Scientist: The target is a PilZ domain-containing protein: MSYQGVERRRHRVYVTRNTEYHFRDSVCVAVRDRRSSSFRSAHLAHGLKLEGCIKIRPDGSEPSDTEPGIGDALFFLQPMSDGRPRQITTSRVERIDRPSKQDVMRYPSA

The starting binder is an antibody Fv: VH: EVQLQQSGPELVKPGASVKISCKASGYTFTHDEMHWVKQSHGKSLEWVGYTDLLDGYTGYNQKFKSKATLTLDNSSRTAYMELRSLTSEDSAVYYCVRDDDGIPLEGFDYWGQGTTLTVSS VL: DIKMTQSPSSMYASLGERVTITCKASQGISNYLSWFQQKPGKSPKTLIYRASNLADGVPSRFSGSGSGQDYSLTISSLEYEDMGIYYCLQDKSSPLTFGAGTKLELK

This is the structural model for those sequences.
């Protein structure tokens, strides 16, 4: 008889050239400068839900609600006080990783 | 096309402070950084730090952390570098540089014209 | 800090000659390396990004190569306009660090 565990929380890291975007499920919970390995105390994406990605091709780009892949930009909506959300996109993802246990323990306040 | 316009040359006394500006023309949709580079004696290049143009977050070279303060005016997309307690060793040309993640370019691609700082002894 | 050792510090070369300038990093930098050209009185200009990608508008006689700790910039056939100082930069790890420069002069 095979074991069916409780759905485990998924942590993912999308890495652009300069920046790591750390997720628990679909929410960005930490942002780290890849070059210094320092978690940023603030970032516009922090606390935002990943809305999807931007597919980037030489002839243009288009939004998608699928999970980001290599070469895609991340896409967020930031709530604004005037009620019109601001669109935030990142540079292209170069690598997709799982964070270490040490990384997760170092995330800024949840 | 992005252009970086820096403030003009400065002649200052030792012990003073100076604030150099770098205005980016054009807006990019991507995550952009403004970096600062010191060029001494017309050759030696040193990285000072950067400001994230989206939110003003700054990262410093530890060597310059007590000398330089990097700031951003979000509304005008103008980055600033303030240098304090000036000495003759601070005399240099200072560049701002965009770290642009545009397709197909990555990394430093647009340099300001430079700001010459002369600290008279 | 990652030290970038750039060689040679200066050189003379003839028109049409193949020129190679090298940078060695004190540790692996995973192709996070750029090359710049600076002509007298001007700002630096980006030639190569990500070790081997030619920046827009840069002549095809320029190329970059290397991996790990060892990187090279090559000019396949030297032109008058190629005189100046060449720099490498690593952006693998903060602080970002430049090579000391290579001054290229016409023989």
């Amino acid at each position: 008889m095979s074991y069916q565990g409780v759905e485990r929380r998924r942590h993912r890291v999308y890495v652009t050239r300069n920046t790591e975007y750390h997720f628990r499920d679909s929410v960005c919970v930490a942002v780290r400068d890849r070059r210094s390995s320092s978690f940023r105390s603030a970032h516009l994406a922090h606390g935002l839900k990943l809305e999807g990605c931007i597919k980037i091709r030489p002839d243009g780009s288009e939004p998608s609600d699928t999970e980001p892949g290599i070469g895609d930009a991340l896409f967020f909506l930031q709530p604004m006080s005037d009620g019109r959300p601001r669109q935030i996109t990142t540079s292209r993802v170069e690598r997709i990783d799982r964070p270490s246990k040490q990384d997760v323990m170092r995330y800024p306040s949840a | 096309e992005v252009q970086l316009q820096q403030s003009g040359p400065e002649l200052v006394k030792p012990g003073a402070s100076v604030k150099i500006s770098c205005k980016a023309s054009g807006y990019t949709f991507t995550h952009d950084e403004m970096h600062w580079v010191k060029q001494s004696h017309g050759k030696s290049l040193e990285w000072v730090g950067y400001t994230d143009l989206l939110d003003g977050y700054t990262g410093y070279n530890q060597k310059f952390k007590s000398k330089a303060t990097l700031t951003l005016d979000n509304s005008s997309r103008t980055a600033y570098m303030e240098l304090r307690s000036l000495t003759s060793e601070d005399s240099a040309v200072y560049y701002c540089v965009r770290d642009d993640d545009g397709i197909p370019l990555e990394g430093f691609d647009y340099w300001g014209q430079g700001t010459t700082l002369t600290v008279s002894s | 800090d990652i030290k970038m050792t750039q060689s040679p510090s200066s050189m003379y070369a003839s028109l049409g000659e193949r020129v190679t300038i090298t940078c060695k990093a004190s540790q692996g930098i995973s192709n996070y390396l750029s090359w710049f050209q600076q002509k007298p009185g001007k700002s630096p200009k980006t030639l190569i990004y990500r070790a081997s990608n030619l920046a827009d508008g840069v002549p095809s006689r320029f190329s970059g190569s290397g991996s790990g700790q060892d990187y090279s910039l090559t000019i396949s056939s030297l032109e008058y306009e190629d005189m100046g100082i060449y720099y490498c930069l690593q952006d693998k790890s903060s602080p970002l660090t430049f090579g000391a420069g290579t001054k290229l002069e016409l023989k």

How does it sit?

Colleague: Every structure and binding outcome here is a computational prediction, not an assay result. Numbering is sequential along each chain; H: and L: mark the binder's heavy and light chains, and unprefixed residues are the target's.

The binder meets an arginine-rich surface with acidic side chains. Salt bridges join H:D99 to R17 and R35, L:D91 to R17, H:E33 to R35, and both H:D52 and H:D55 to R40. With the charges reversed, L:R50 pairs with E94. Around these, H:Y57 lies against R40, L:Y32 against R34, H:L54 against L44, and H:I103 against I56 and R92.

Scientist: Can you tell me whether H:F29W+H:Y57S+H:D99E improves affinity?

Colleague: No, predicted affinity drops sharply. In the parent sequence, meaning the best design so far, H:Y57 covers R40, H:D99 engages R17, R35 and N18, and H:F29 makes no consistent contact. The mutant cannot be placed reliably, so its contacts are unknown. Serine would remove a broad surface beside R40, but no single replacement can be blamed. The parent sequence stays.

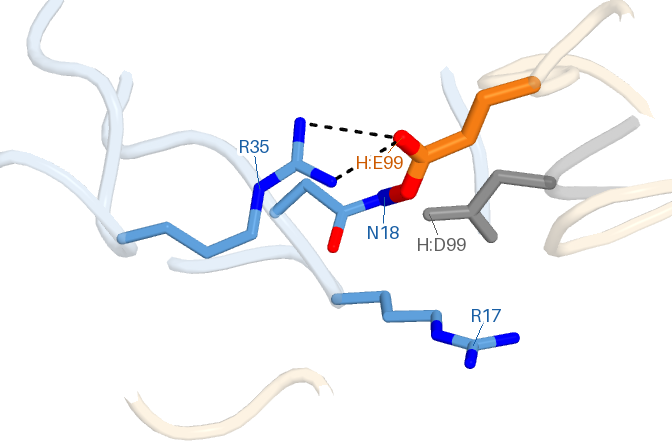
H:D99E beside target R17, N18 and R35, with the old side chain gray, the new one orange and target residues blue. The close-ups each come from a single predicted structure, whose polar contacts are dashed; the discussion ignores those that don't recur across predictions.

Scientist: Is H:D52E+H:D99E+L:S94F an upgrade over the parent sequence?

Colleague: Yes, it's a predicted upgrade, and it becomes the parent sequence. Both acids lengthen by one carbon: H:E52 still pairs with R40, while H:E99 keeps R17 and N18 but loses its bridge to R35. In CDR-L3, L:F94 preserves the backbone hydrogen bond to R35 and offers a larger surface to R35 and S36, which may help. Elsewhere, H:E106 gains a bridge to R17 and H:H31 meets S91, although H:E33 loses its hydrogen bond to N18 and L:R50 approaches the like-charged R17. The credit belongs to the combination.

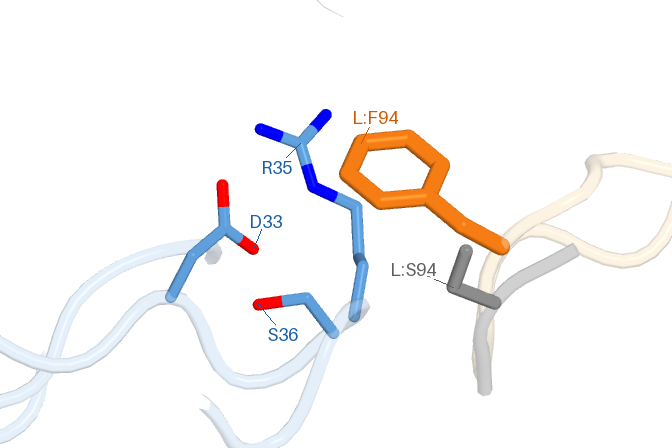
L:S94F with target D33, R35 and S36.

Scientist: Does H:H31S+H:Y57E+L:D91N hurt binding?

Colleague: Yes, it hurts predicted binding badly and is dropped. H:H31 rests on S91 and H:Y57 on R40, while L:D91 now bridges both R17 and R34. No dependable arrangement emerges for the mutant. Asparagine resembles aspartate in shape but lacks its charge, a plausible cost between arginines, though losing either ring could also matter.

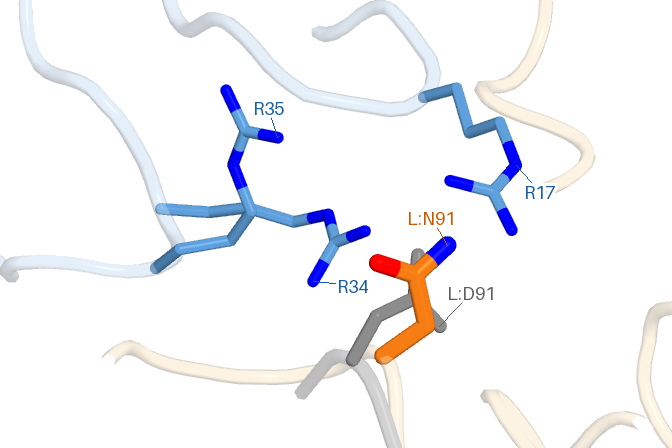
L:D91N laid onto the parent pose, with target R17, R34 and R35.

Scientist: Does H:E106N+L:F94R improve affinity?

Colleague: No, computed affinity falls steeply, so the parent sequence stands. Neutralizing H:E106 in CDR-H3 should ease repulsion from E94, but it sacrifices the bridge to R17. L:F94R introduces a positive charge where the ring lies against R35. The mutant's position is uncertain, but both replacements make the binder more positive, which probably suits this surface poorly.

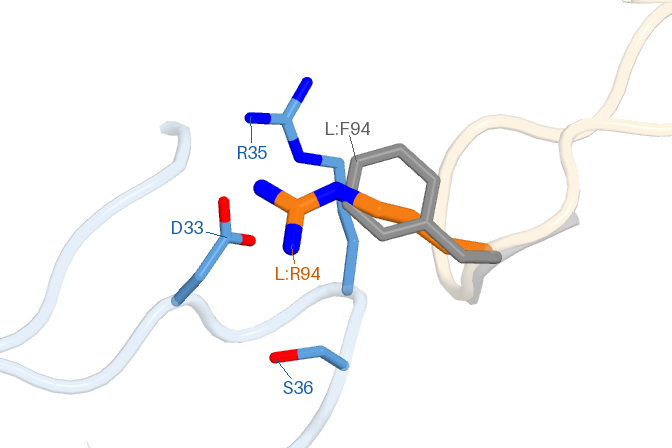
L:F94R laid onto the parent pose, with target D33, R35 and S36.

Scientist: Is H:H31F+L:D91S an upgrade for binding?

Colleague: No, it's a large predicted downgrade, and neither replacement is kept. Phenylalanine removes histidine's polar nitrogens beside S91, and serine cannot reproduce the salt bridges from L:D91 to R17 and R34. The missing acid is again a suspect, although there is no trustworthy structure to check.

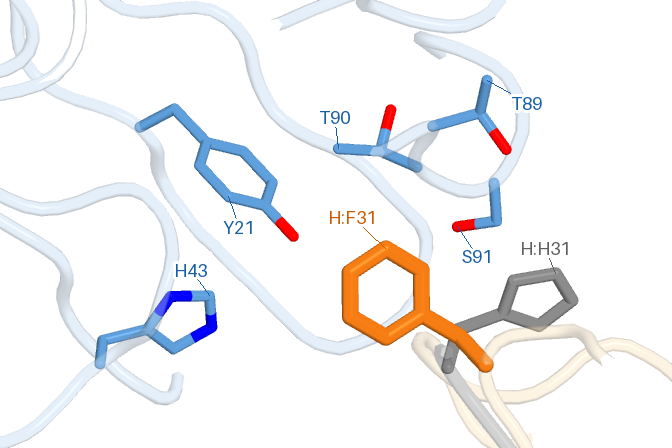
H:H31F laid onto the parent pose, with target Y21, H43, T89, T90 and S91.

Scientist: Does L:Y32E+L:D91Y hurt binding?

Colleague: Yes, modelled binding is far weaker, and the parent sequence stays. The ring against R34 becomes an acid, while the acid bridging R17 and R34 becomes a ring. Net charge is unchanged, yet the mutant finds no convincing placement. That suggests the location of each charge and ring matters.

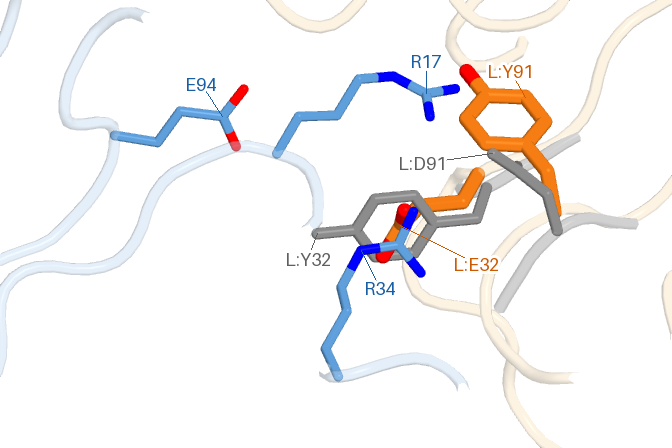
L:D91Y+L:Y32E laid onto the parent pose, with target R17, R34 and E94.

Scientist: Can you tell me whether H:T30S+H:P104G improves affinity?

Colleague: Yes, predicted affinity improves, and both replacements carry forward. In CDR-H1, H:T30 only grazes T89, whereas H:S30 hydrogen-bonds to its backbone. Neither H:P104 nor H:G104 consistently touches the target, but glycine may let CDR-H3 settle differently. In that loop, H:E99 regains its bridge to R35 and H:I103 leaves R92. Either replacement could account for the gain.

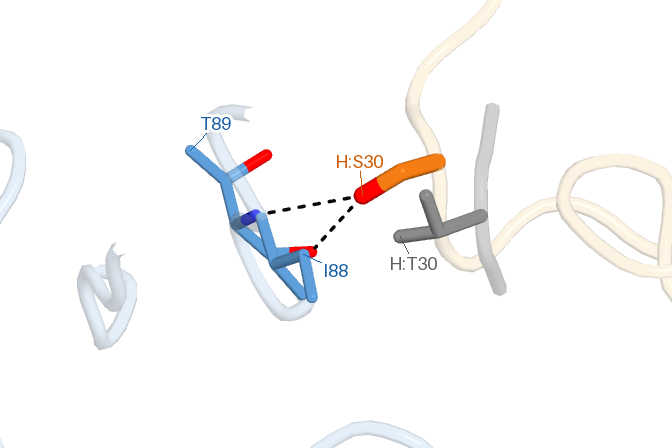
H:T30S with target I88 and T89.

Scientist: Is H:F29L+H:D100N+H:D101N+L:K92Y an upgrade?

Colleague: Yes, it's a computed upgrade and the new parent sequence. H:L29 gives up a faint contact with T89, and H:N100, like the aspartate before it, has no regular partner. H:D101 hydrogen-bonds to S91, whereas H:N101 lies against R17. L:Y92 keeps the hydrogen bond to R34 through the backbone, and removing lysine's positive charge there may help. L:Y32 also gains contact with R17, while L:D91 loses its salt bridge to R34. These contacts don't clearly explain the gain, but evidently not every acid is needed.

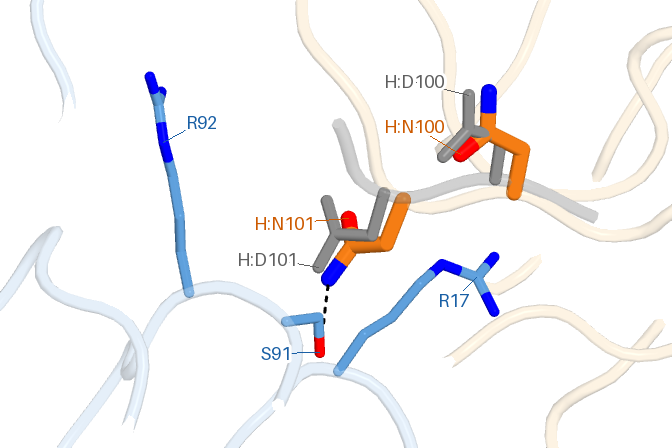
H:D101N+H:D100N with target R17, S91 and R92.

Scientist: Does H:S30D+H:Y50N+H:I103L hurt binding?

Colleague: Yes, it greatly hurts predicted binding and is discarded. H:D30 trades the hydrogen bond to T89 for a salt bridge with R86. H:N50 loses tyrosine's light contact with D33 and R35, and H:L103 still meets I56. Such modest differences don't account for so large a loss, but a new salt bridge clearly guarantees nothing.

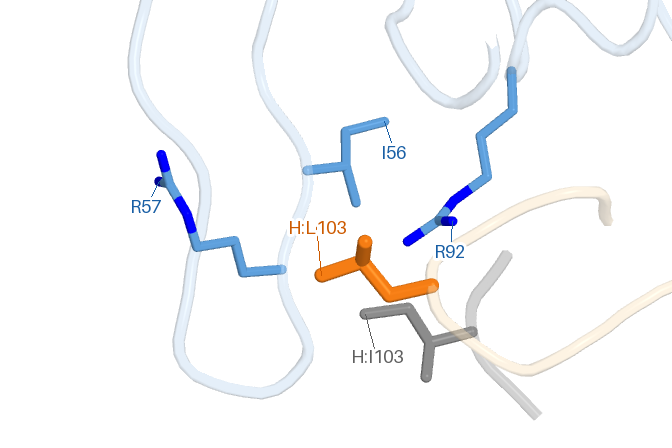
H:I103L with target I56, R57 and R92.

Scientist: Does affinity improve with H:E33D+H:G107I?

Colleague: No, expected affinity drops a long way, leaving the parent sequence in place. H:E33 bridges R35, and H:G107 just brushes R17. The shorter aspartate may fail to reach, and isoleucine may crowd a spot that has no side chain in the parent sequence. Both ideas are tentative because the mutant's binding geometry is unresolved.

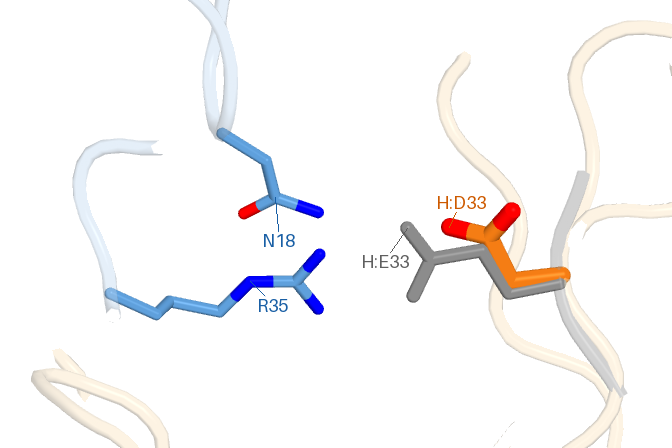
H:E33D laid onto the parent pose, with target N18 and R35.

Scientist: Is L:D91F+L:S93T+L:F94R an upgrade?

Colleague: No, it's a severe predicted downgrade and isn't kept. L:S93 only skims R35, but L:D91 bridges R17 and L:F94 covers R35 and S36. The new contacts can't be assigned reliably. Removing an acid and adding an arginine probably leaves CDR-L3 poorly matched to this positive patch.

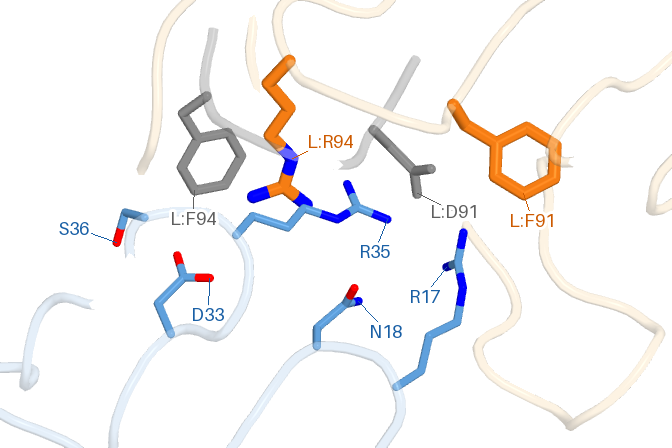
L:F94R+L:D91F with target R17, N18, D33, R35 and S36.

Scientist: Does H:E52Q+L:S93D hurt binding?

Colleague: Yes, computed binding suffers heavily, and the parent sequence remains. Glutamine has glutamate's length but cannot form its salt bridge with R40. L:S93D adds an acid at the fringe of R35, yet the mutant has no well-defined fit. A peripheral charge seems a poor substitute for an established pair, though the aspartate could itself be harmful.

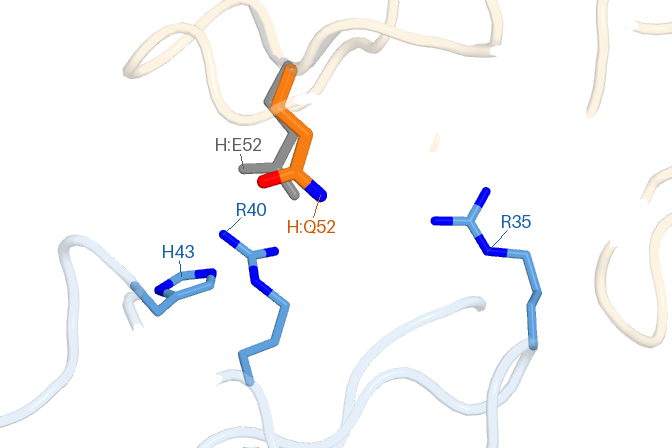
H:E52Q laid onto the parent pose, with target R35, R40 and H43.

Scientist: Can you tell me whether H:S30N+H:N101Q improves affinity?

Colleague: No, predicted affinity is about steady, so the parent sequence is retained. H:N30 loses the hydrogen bond to T89 and only grazes Q87, I88 and T89. The longer H:Q101 leaves R17, rests on S91, and hydrogen-bonds to N18 and S91. A loss and a gain may cancel, or neither may matter much.

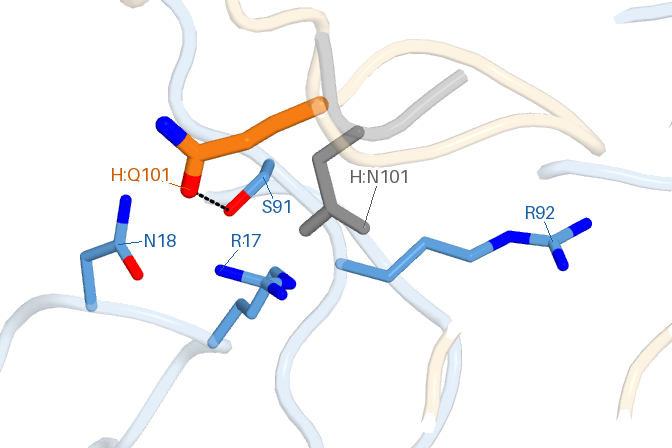
H:N101Q with target R17, N18, S91 and R92.

Scientist: Is H:E33D+H:E52Y an upgrade over the parent sequence?

Colleague: No, it's a modelled downgrade and is set aside. Two salt bridges disappear: H:D33 scarcely reaches R35, and H:Y52 lies against R40 and H43 without supplying a charge. Nearby, H:N101 trades R17 for a backbone hydrogen bond with S91, H:H31 leaves S91, and H:I103 picks up I54. The new contacts apparently cannot replace the charge pairs.

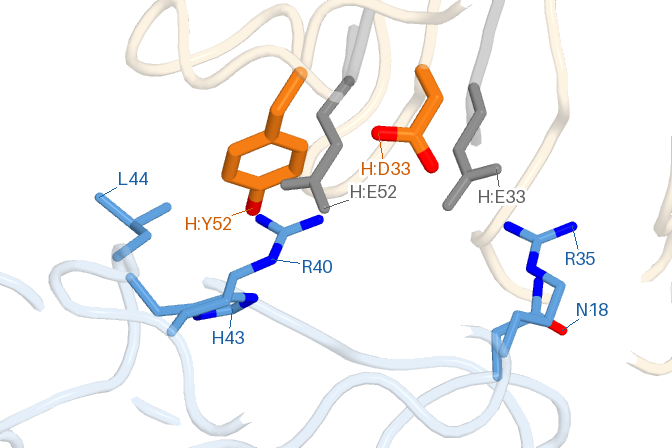
H:E52Y+H:E33D with target N18, R35, R40, H43 and L44.

Scientist: Does H:S30Y+H:Y57Q hurt binding?

Colleague: Yes, it hurts predicted binding, and the parent sequence stays. H:Y30 exchanges the hydrogen bond to T89 for one to the Q87 backbone, and leans on Q87 and I88. H:Q57 replaces ring contact on R40 with hydrogen bonds to R40 and the A42 backbone. H:D55 gains a bridge to R40, while H:H31 leaves S91 and H:N101 shifts from R17 to N18. Polar contacts must compete with water, so they may not repay the lost packing.

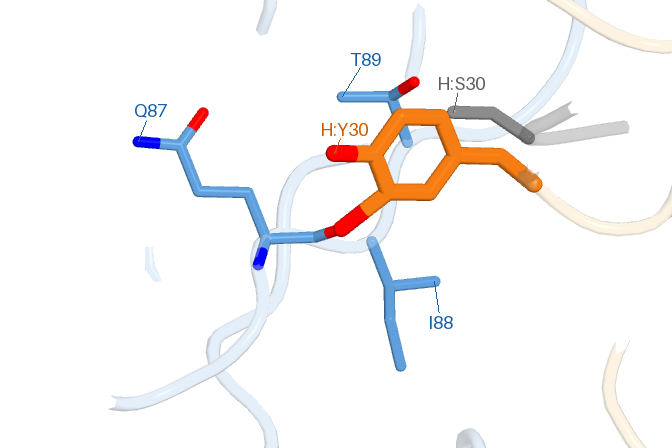
H:S30Y with target Q87, I88 and T89.

Scientist: Does H:L29F+H:S30T+H:N101E+L:F94K improve affinity?

Colleague: No, predicted affinity plunges, and the mutant, which has no reliable placement, is dropped. The first two replacements restore starting residues, one where H:S30 hydrogen-bonds to T89. H:N101E puts an acid near R17, which looks complementary, but L:F94K swaps the ring beside R35 for a positive charge. Repulsion there would fit both L:F94R mutants too, though none isolates it.

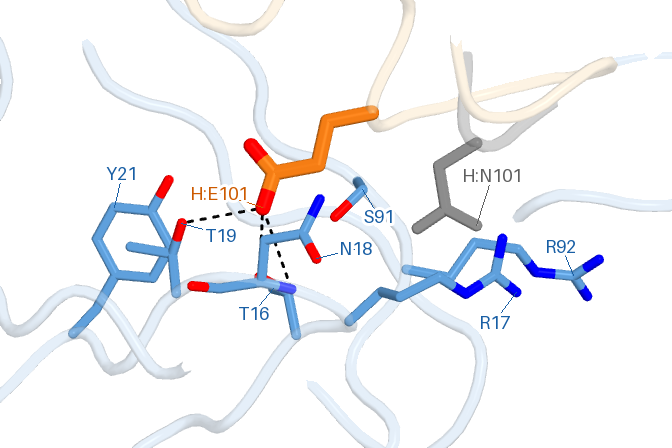
H:N101E with target residues including R17, N18, S91 and R92.

Scientist: Which design is best overall?

Colleague: The one carrying H:F29L+H:T30S+H:D52E+H:D99E+H:D100N+H:D101N+H:P104G+L:K92Y+L:S94F. It is predicted to bind far better than the start, with moderate confidence in its interface.

Its sequence is: VH: EVQLQQSGPELVKPGASVKISCKASGYTLSHDEMHWVKQSHGKSLEWVGYTELLDGYTGYNQKFKSKATLTLDNSSRTAYMELRSLTSEDSAVYYCVRENNGIGLEGFDYWGQGTTLTVSS VL: DIKMTQSPSSMYASLGERVTITCKASQGISNYLSWFQQKPGKSPKTLIYRASNLADGVPSRFSGSGSGQDYSLTISSLEYEDMGIYYCLQDYSFPLTFGAGTKLELK

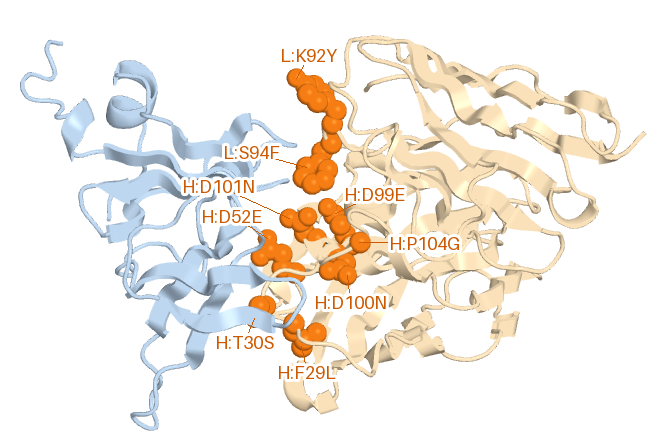
The whole final complex, with the target pale blue, the binder pale orange and side chains that differ from the start as orange spheres.

Scientist: What does this target want from a binder?

Colleague: The predictions favor acids placed to reach its loop arginines: H:E99 for R17 and R35, H:E33 for R35, H:E52 for R40, and H:E106 and L:D91 for R17. They favor aromatic rings alongside, with H:Y57 on R40, L:Y32 on R17 and R34, and L:F94 on R35 and S36. Aliphatic side chains cover the hydrophobic spots, H:L54 on L44 and I88 and H:I103 on I56, while the small, polar H:S30 hydrogen-bonds to T89.

They disfavor neutralizing those paired acids, shortening H:E33, removing the ring of H:Y57, or replacing L:F94 with a positive residue. Every mutant combines replacements, so these preferences are inferences, but together they favor keeping well-placed charge pairs and their surrounding packing over adding polar contacts at the edges.